# Reading a nanobody interface with a BrnT family toxin

The target is a BrnT family toxin from Pseudomonadota.

Target sequence: MSFEEAKSVFLDERAKLIDDPDHSDDEERFVLLGLSRTLRLLVVCHCYRSEGNIIRIISARKASSHEAKSYP

Starting nanobody, numbered sequentially rather than by an antibody scheme: QLQLVESGGGLVQAGGSLRLSCTASGRIIYAGWFRQGPGKEREFVAHIAFNGGSAYYADSVKGRFTISRDNAKNTLYLQMNSLKSEDTAVYYCAAPDIGSDSPHRLDVSWGKGTRVTVSS

Modelled complex:
């Protein structure tokens, strides 16, 4: 999964914040469900870095069928 | 370049309420609030997706603060209830800057902040 494709999910007006099933106590991280610029529905795990000046994309994957049902 | 302008800060007694606003020069999709208290680093407060249907809050504000938005006005809000002295900070509106050409990071744009002082 390219960074550029994952980054494009942040432009999706229909993107939804969902709960992180694998929450880590070491950092606050957040999960965005949305369409990429290539029209793939992705789950993008991310966090803030540099006192909020940067969003770091931790991982990105295709949404499961169950997750896809929650996309508006 | 996305410009963000916060307003609504002021002096309030503990237990009181304030509503902060952030007006953007363009569409804001994924956006949130950070704050910086005296002598502290900036910390996450809350963020919300464009639809307004999902939001996340820092544990220190959960149940007391509500983030919301009016997409027609390109405006983000933070309703702050049951304010405590530890909520004293400069509050900043922030949103991802997708126009960045940094291949391995996503930069965040910030407003200049609005000051909130909670007296005991």
């Amino acid at each position: 999964m390219s960074f550029e494709e994952a980054k494009s999910v942040f432009l999706d007006e229909r993107a939804k914040l969902i709960d992180d099933p694998d929450h880590s106590d070491d950092e606050e991280r957040f999960v965005l469900l949305g369409l990429s610029r290539t029209l793939r529905l992705l789950v993008v795990c991310h966090c803030y870095r540099s006192e909020g000046n940067i969003i770091r994309i931790i991982s990105a994957r295709k949404a499961s069928s169950h997750e896809a049902k929650s996309y508006p | 370049q996305l410009q963000l302008v916060e307003s609504g800060g002021g002096l309030v007694q503990a237990g009181g309420s304030l509503r902060l606003s952030c007006t953007a020069s363009g569409r804001i999709i994924y956006a949130g609030w950070f704050r910086q208290g005296p002598g502290k680093e900036r910390e996450f407060v809350a963020h919300i997706a464009f639809n307004g249907g999902s939001a996340y809050y820092a544990d220190s504000v959960k149940g007391r603060f509500t983030i919301s938005r009016d997409n027609a006005k390109n405006t983000l809000y933070l309703q702050m209830n049951s304010l405590k002295s530890e909520d004293t900070a400069v509050y900043y509106c922030a949103a991802p800057d997708i126009g960045s050409d940094s291949p391995h990071r996503l930069d965040v744009s910030w407003g200049k902040g609005t000051r909130v002082t909670v007296s005991s």

All structures and outcomes here are computed predictions, and none comes from an experiment.

## The binding loops and their flanks

What happens when binder histidine 104 goes to proline and leucine 106 to asparagine?

Result: The pair is predicted to be deleterious, so the starting design remains the incumbent. Binder His104 only grazes target Phe3, whereas Leu106 rests against target Lys7, Phe10 and Ile55 and shares a backbone hydrogen bond with Ile55. The mutant cannot be placed reliably. Losing a hydrophobic side chain or constraining the loop with proline could each be responsible.

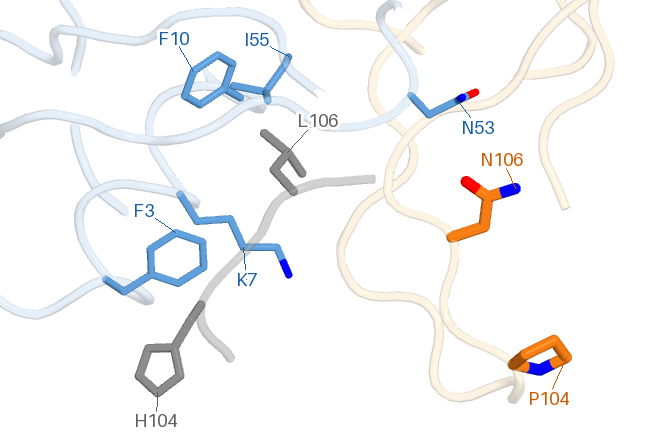
Histidine 104 to proline and leucine 106 to asparagine are overlaid on the earlier pose, with old side chains gray, new ones orange, and target residues including Phe3, Lys7, Phe10 and Ile55 blue. Throughout, dashed lines are the polar contacts of just the one model drawn; the text goes by what most predictions agree on, which may be fewer bonds.

How does the binder fare with asparagine 51 to aspartate and serine 102 to threonine?

Result: This mutant is predicted to be beneficial and becomes the incumbent. Binder Asn51 brushes target Glu13, Arg14, Ala15 and Pro72, while Asp51 brushes only Glu13. Binder Ser102 lightly touches target Phe3 and Lys7, and Thr102 has no lasting contact in this model. The contacts do not explain the gain, and neither edit can take the credit alone.

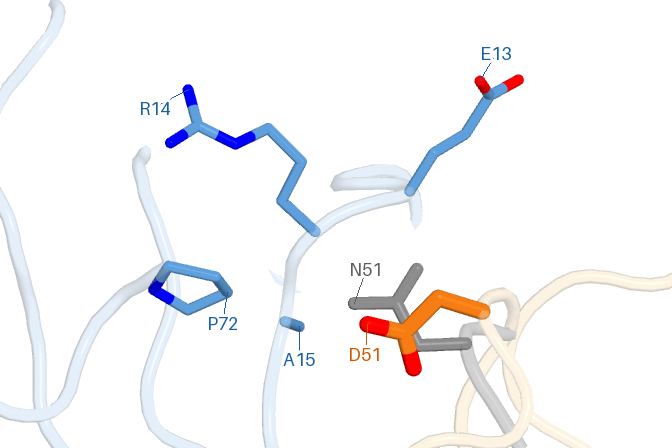
Asparagine 51 to aspartate is shown with target Glu13, Arg14, Ala15 and Pro72.

What about binder phenylalanine 50 to lysine with isoleucine 98 to glutamate?

Result: The combination is predicted to be deleterious and is dropped. Binder Lys50 keeps phenylalanine's contact with target Glu13 and adds a salt bridge. Binder Ile98 lies against target Phe10 and Leu11, but Glu98 retains only Leu11. A charge beside this hydrophobic patch may cost more than the salt bridge returns, though the edits are not separated.

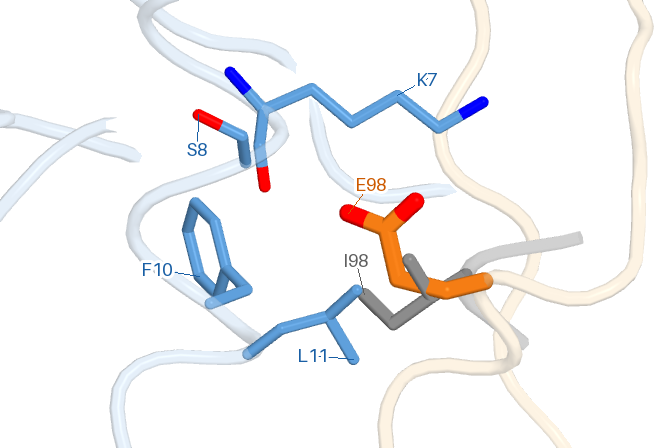
Isoleucine 98 to glutamate is shown with target Lys7, Ser8, Phe10 and Leu11.

Does binder alanine 55 to threonine make a difference?

Result: It is predicted to be strongly beneficial and joins the incumbent. Both side chains merely skim target Leu17, so direct contact does not explain the gain. Next door, binder Ser54 gains packing with target Lys16, and binder Tyr56 with target Leu17. Threonine suits extended backbones and may help position these neighbors.

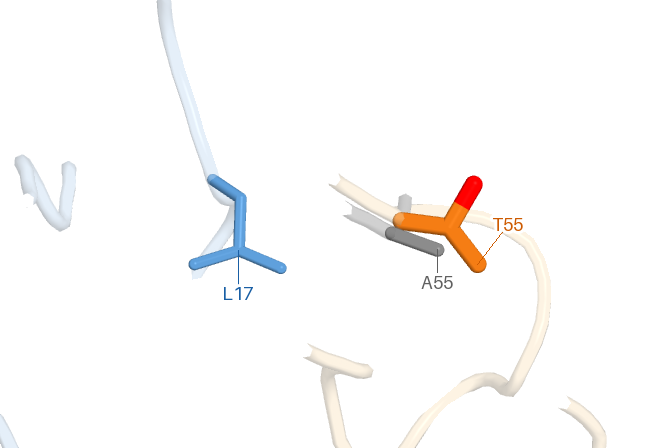
Alanine 55 to threonine appears beside target Leu17.

What follows from binder arginine 105 to tyrosine?

Result: The edit is predicted to be deleterious, and arginine stays. Both residues lean on target Ile54, but tyrosine lacks arginine's backbone hydrogen bond to target Lys7, and binder His104 loses its bond to target Glu4. New contacts from binder Ser100 to target Lys7 and binder Leu106 to target Ile57 apparently do not compensate.

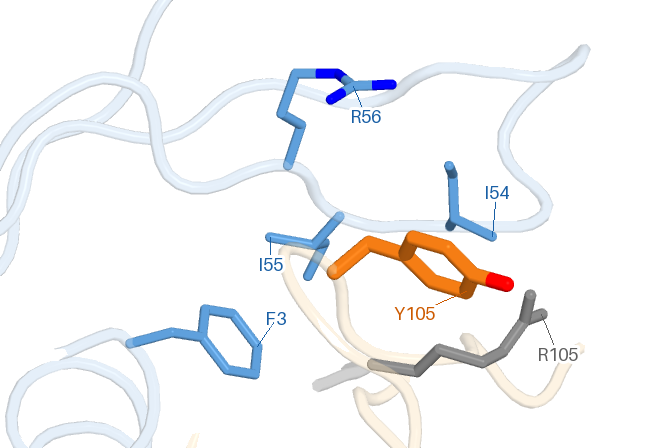
Arginine 105 to tyrosine is shown with target Phe3, Ile54, Ile55 and Arg56.

## Against the target's strands

How do binder tyrosine 30 to phenylalanine and valine 108 to serine fare together?

Result: They are predicted to be strongly deleterious, and the incumbent stands. Binder Phe30 still meets target Phe10, Leu17 and Leu32 but loses tyrosine's packing and hydrogen bond with His46. Binder Ser108 keeps valine's backbone bond to target Asn53 and adds a bond to Gly52, yet gives up Tyr48, Ile54 and Ile55. Either loss could matter.

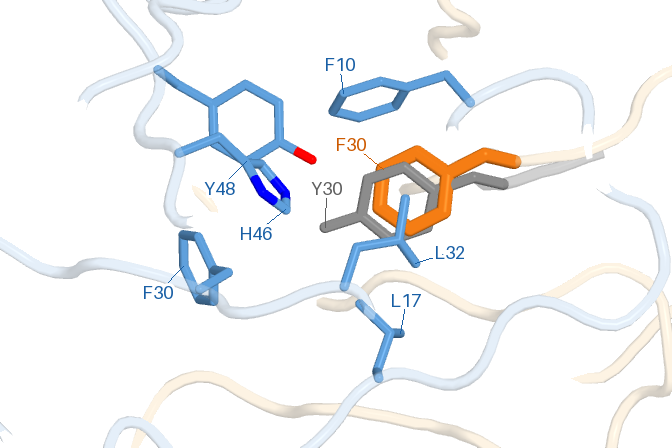
Tyrosine 30 to phenylalanine is shown with target residues including Phe10, Leu17, Leu32 and His46.

What if binder serine 54 goes to isoleucine and valine 108 to tyrosine?

Result: This mutant is predicted to be strongly deleterious and is set aside. It yields no trustworthy bound arrangement, leaving only the old contacts as clues. Isoleucine lacks the hydroxyl with which binder Ser54 bonds to the backbone of target Leu17, and tyrosine may be too bulky for valine's place against target Tyr48, Ile54 and Ile55.

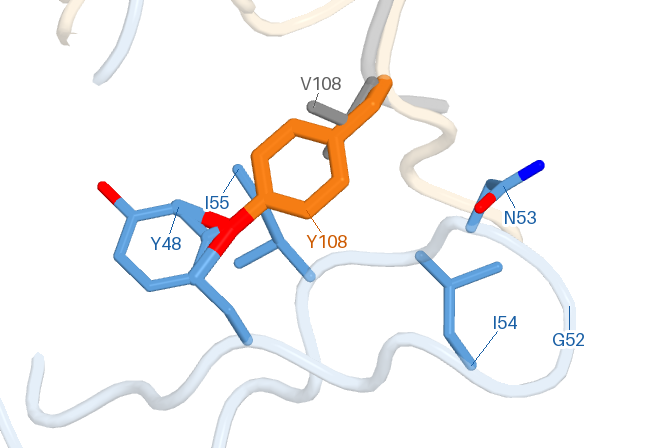
Valine 108 to tyrosine is shown with target Tyr48 and Gly52 through Ile55.

What comes of binder histidine 47 to isoleucine with threonine 102 to tyrosine?

Result: Predicted to be strongly deleterious, the pair is not kept. Binder Ile47 preserves histidine's packing with target Leu17 and Phe30 but loses both contact and hydrogen bond with Tyr48. The incumbent's Thr102 now bonds through its backbone to target Lys7, whereas Tyr102 only grazes target Phe3 and Lys7. Both edits remove a polar link, so blame cannot be assigned.

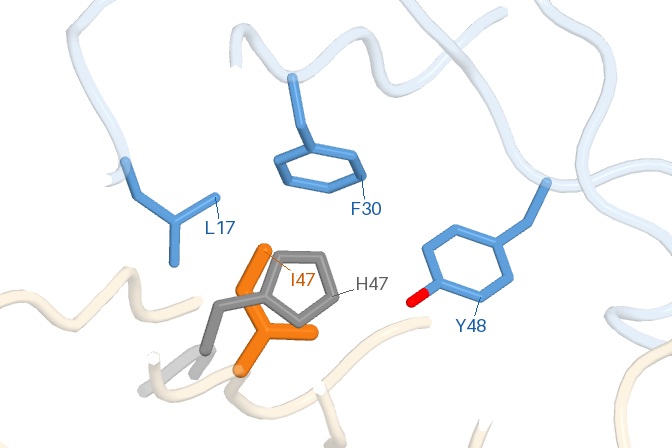
Histidine 47 to isoleucine appears with target Leu17, Phe30 and Tyr48.

And binder threonine 102 to glutamate with valine 108 to proline?

Result: These edits are predicted to be strongly deleterious and are discarded. Binder position 102 keeps its backbone bond to target Lys7, and Pro108 covers the same target residues as valine. Proline, however, has no amide hydrogen, and the backbone bond to target Asn53 disappears. That is a plausible cause, although the glutamate may contribute.

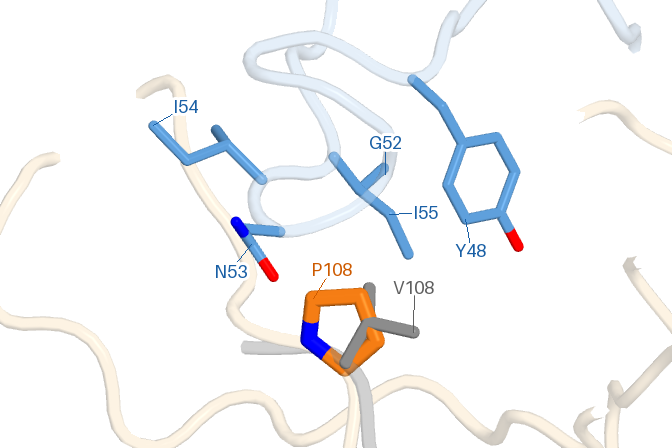
Valine 108 to proline is shown with target Tyr48 and Gly52 through Ile55.

How does binder proline 96 to tryptophan compare?

Result: It is predicted to be deleterious, so proline remains. Tryptophan keeps the contact with target Ile55 and adds Tyr48, and further contacts form elsewhere. However, binder Thr102 and Arg105 lose their backbone bonds to target Lys7, as does binder His104 to target Glu4. The large ring may displace the loop from the target's helix.

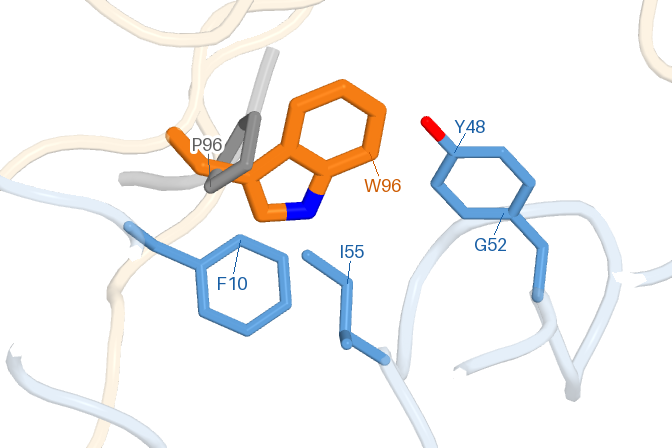
Proline 96 to tryptophan is shown with target Phe10, Tyr48, Gly52 and Ile55.

## Around the helix and the neighboring sheet

What does binder histidine 104 to leucine do?

Result: The edit is predicted to be neutral, and the incumbent is unchanged. Both residues bond to target Glu4 through their backbone, which probably explains why the swap matters little.

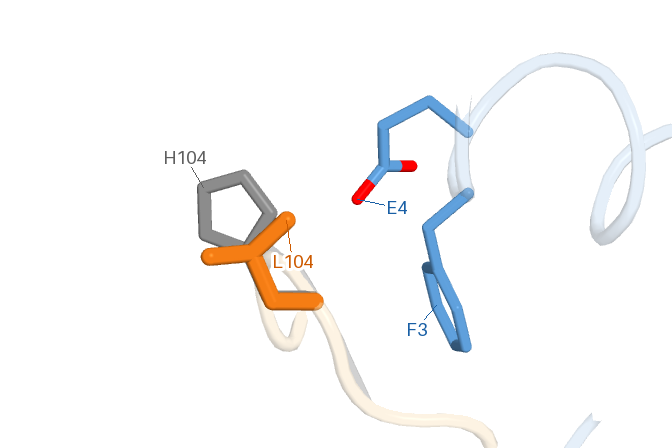
Histidine 104 to leucine appears beside target Phe3 and Glu4.

What about binder tyrosine 30 to phenylalanine on its own?

Result: Alone, it is predicted to be strongly deleterious, and tyrosine stays. The ring still meets target Phe10 and Leu32, but packing with Leu17 and His46 is gone, along with the His46 hydrogen bond. Only a hydroxyl has been removed, suggesting that this group both supplies a polar link and orients the ring.

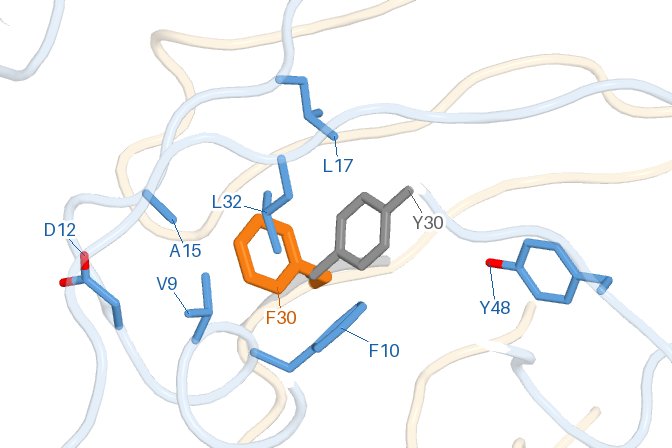
Tyrosine 30 to phenylalanine is shown with target residues including Phe10, Leu17 and Leu32.

How does the binder respond to histidine 47 to arginine?

Result: The change is predicted to be strongly deleterious and is dropped. Histidine nestles against target Leu17, Phe30 and Tyr48 and bonds to Tyr48, while the mutant has no dependable placement. A long, charged side chain may fit this largely hydrophobic site poorly.

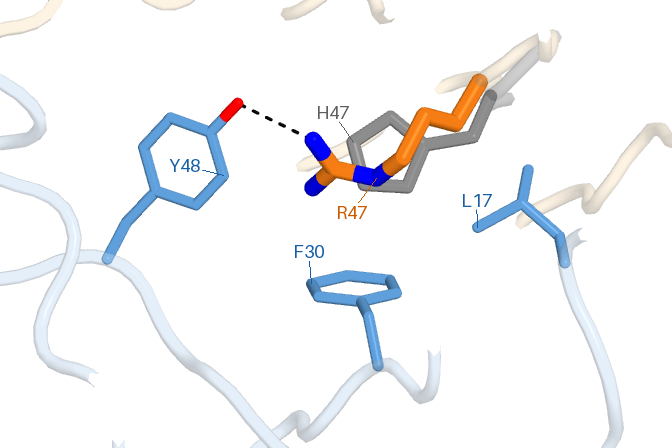
Histidine 47 to arginine is shown with target Leu17, Phe30 and Tyr48.

What is the effect of binder alanine 49 to valine?

Result: Valine is predicted to be beneficial and is carried forward. Alanine scarcely reaches target Ala15 and Leu17, whereas valine sits against both and against Glu13. Its extra methyl groups likely fill spare room. Elsewhere, binder Arg42 gains a hydrogen bond to the backbone of target Glu51.

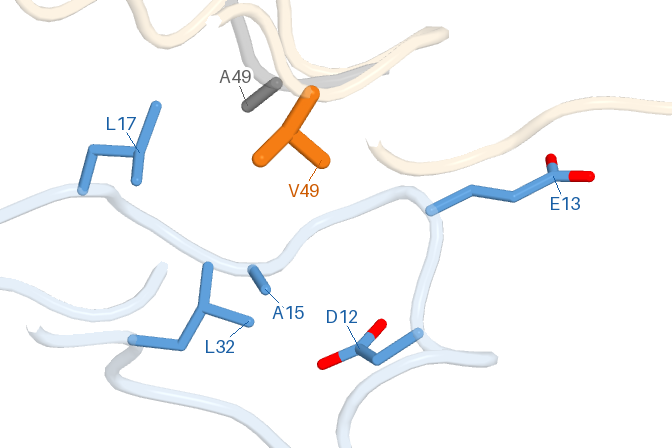
Alanine 49 to valine is shown with target residues including Glu13, Ala15 and Leu17.

Does binder serine 100 to arginine change anything?

Result: It is predicted to be neutral and is not adopted. Serine only brushes target Lys7 and arginine finds no steady partner, so this side chain probably contributes little.

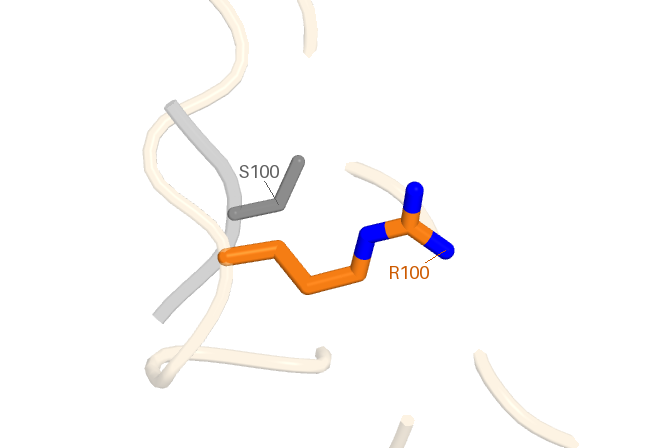
Serine 100 to arginine is shown with no target residue near enough to draw.

What happens with binder histidine 104 to tryptophan and valine 108 to serine?

Result: Together they are predicted to be strongly deleterious, and the incumbent holds. Binder Trp104 trades the backbone bond to target Glu4 for one to Ile57, and lies against target Ser2, Phe3 and Ile57. Binder Ser108 again bonds to target Gly52 and Asn53 while losing Tyr48, Ile54 and Ile55. That lost packing is a likely cause, but tryptophan's effect is not isolated.

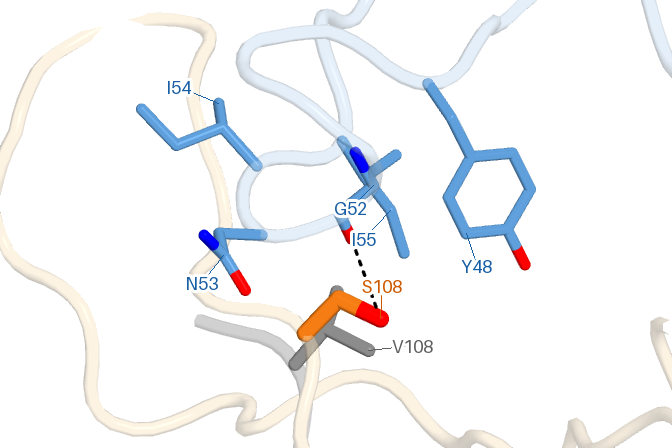
Valine 108 to serine is shown with target Tyr48 and Gly52 through Ile55.

How does binder serine 100 to asparagine fare?

Result: This mutant is predicted to be neutral, so serine stays. Both residues make only glancing contact with target Lys7, consistent with a tolerant position.

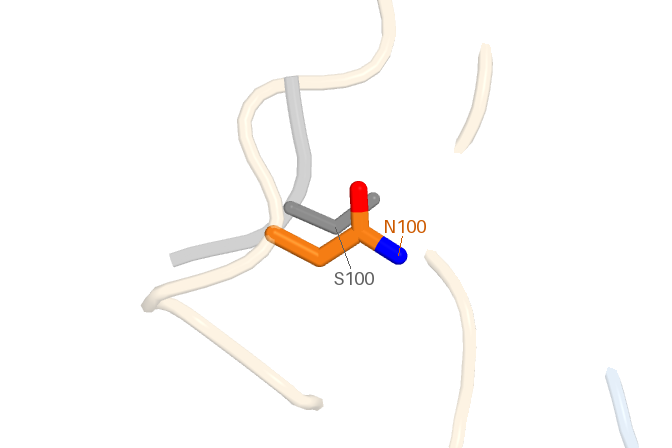
Serine 100 to asparagine is shown with no target residue near enough to draw.

## The whole interface

The best design of the series carries asparagine 51 to aspartate, serine 102 to threonine, alanine 55 to threonine and alanine 49 to valine. It is predicted to be far better than the start, with a confidently modelled interface.

Final sequence: QLQLVESGGGLVQAGGSLRLSCTASGRIIYAGWFRQGPGKEREFVAHIVFDGGSTYYADSVKGRFTISRDNAKNTLYLQMNSLKSEDTAVYYCAAPDIGSDTPHRLDVSWGKGTRVTVSS

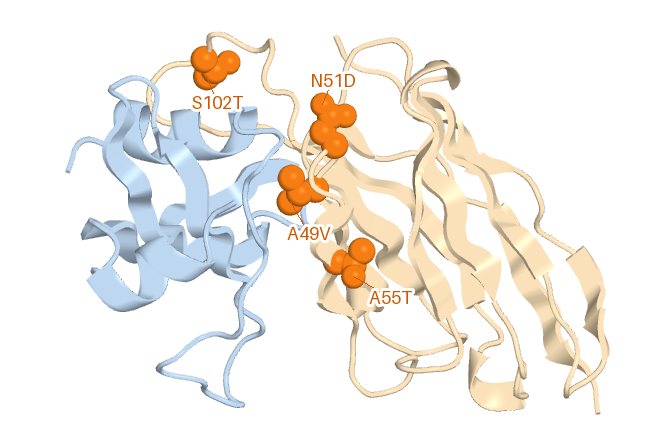
The final complex shows the target in pale blue and the binder in pale orange, with side chains that differ from the start as orange spheres.

The predictions favor a binder that covers the target's hydrophobic strands while satisfying their polar groups. That means tyrosine at binder position 30, bonding to target His46, and histidine at 47, bonding to target Tyr48. Near target Leu17, they favor valine at binder position 49 and threonine at 55 over alanine.

Binder Leu106 and Val108 pair their backbones with target Ile55 and Asn53. These positions and Ile98 appear to want aliphatic side chains, although that evidence comes from paired edits. Binder Pro96 and Arg105 are preferred to the aromatic replacements tried, while position 100 tolerates arginine or asparagine and 104 tolerates leucine.

The predictions argue against removing the hydroxyl at binder position 30, placing arginine at 47 and, less certainly, putting serine, tyrosine or proline at 108. An added contact is no guarantee of improvement when existing packing or hydrogen bonds are lost.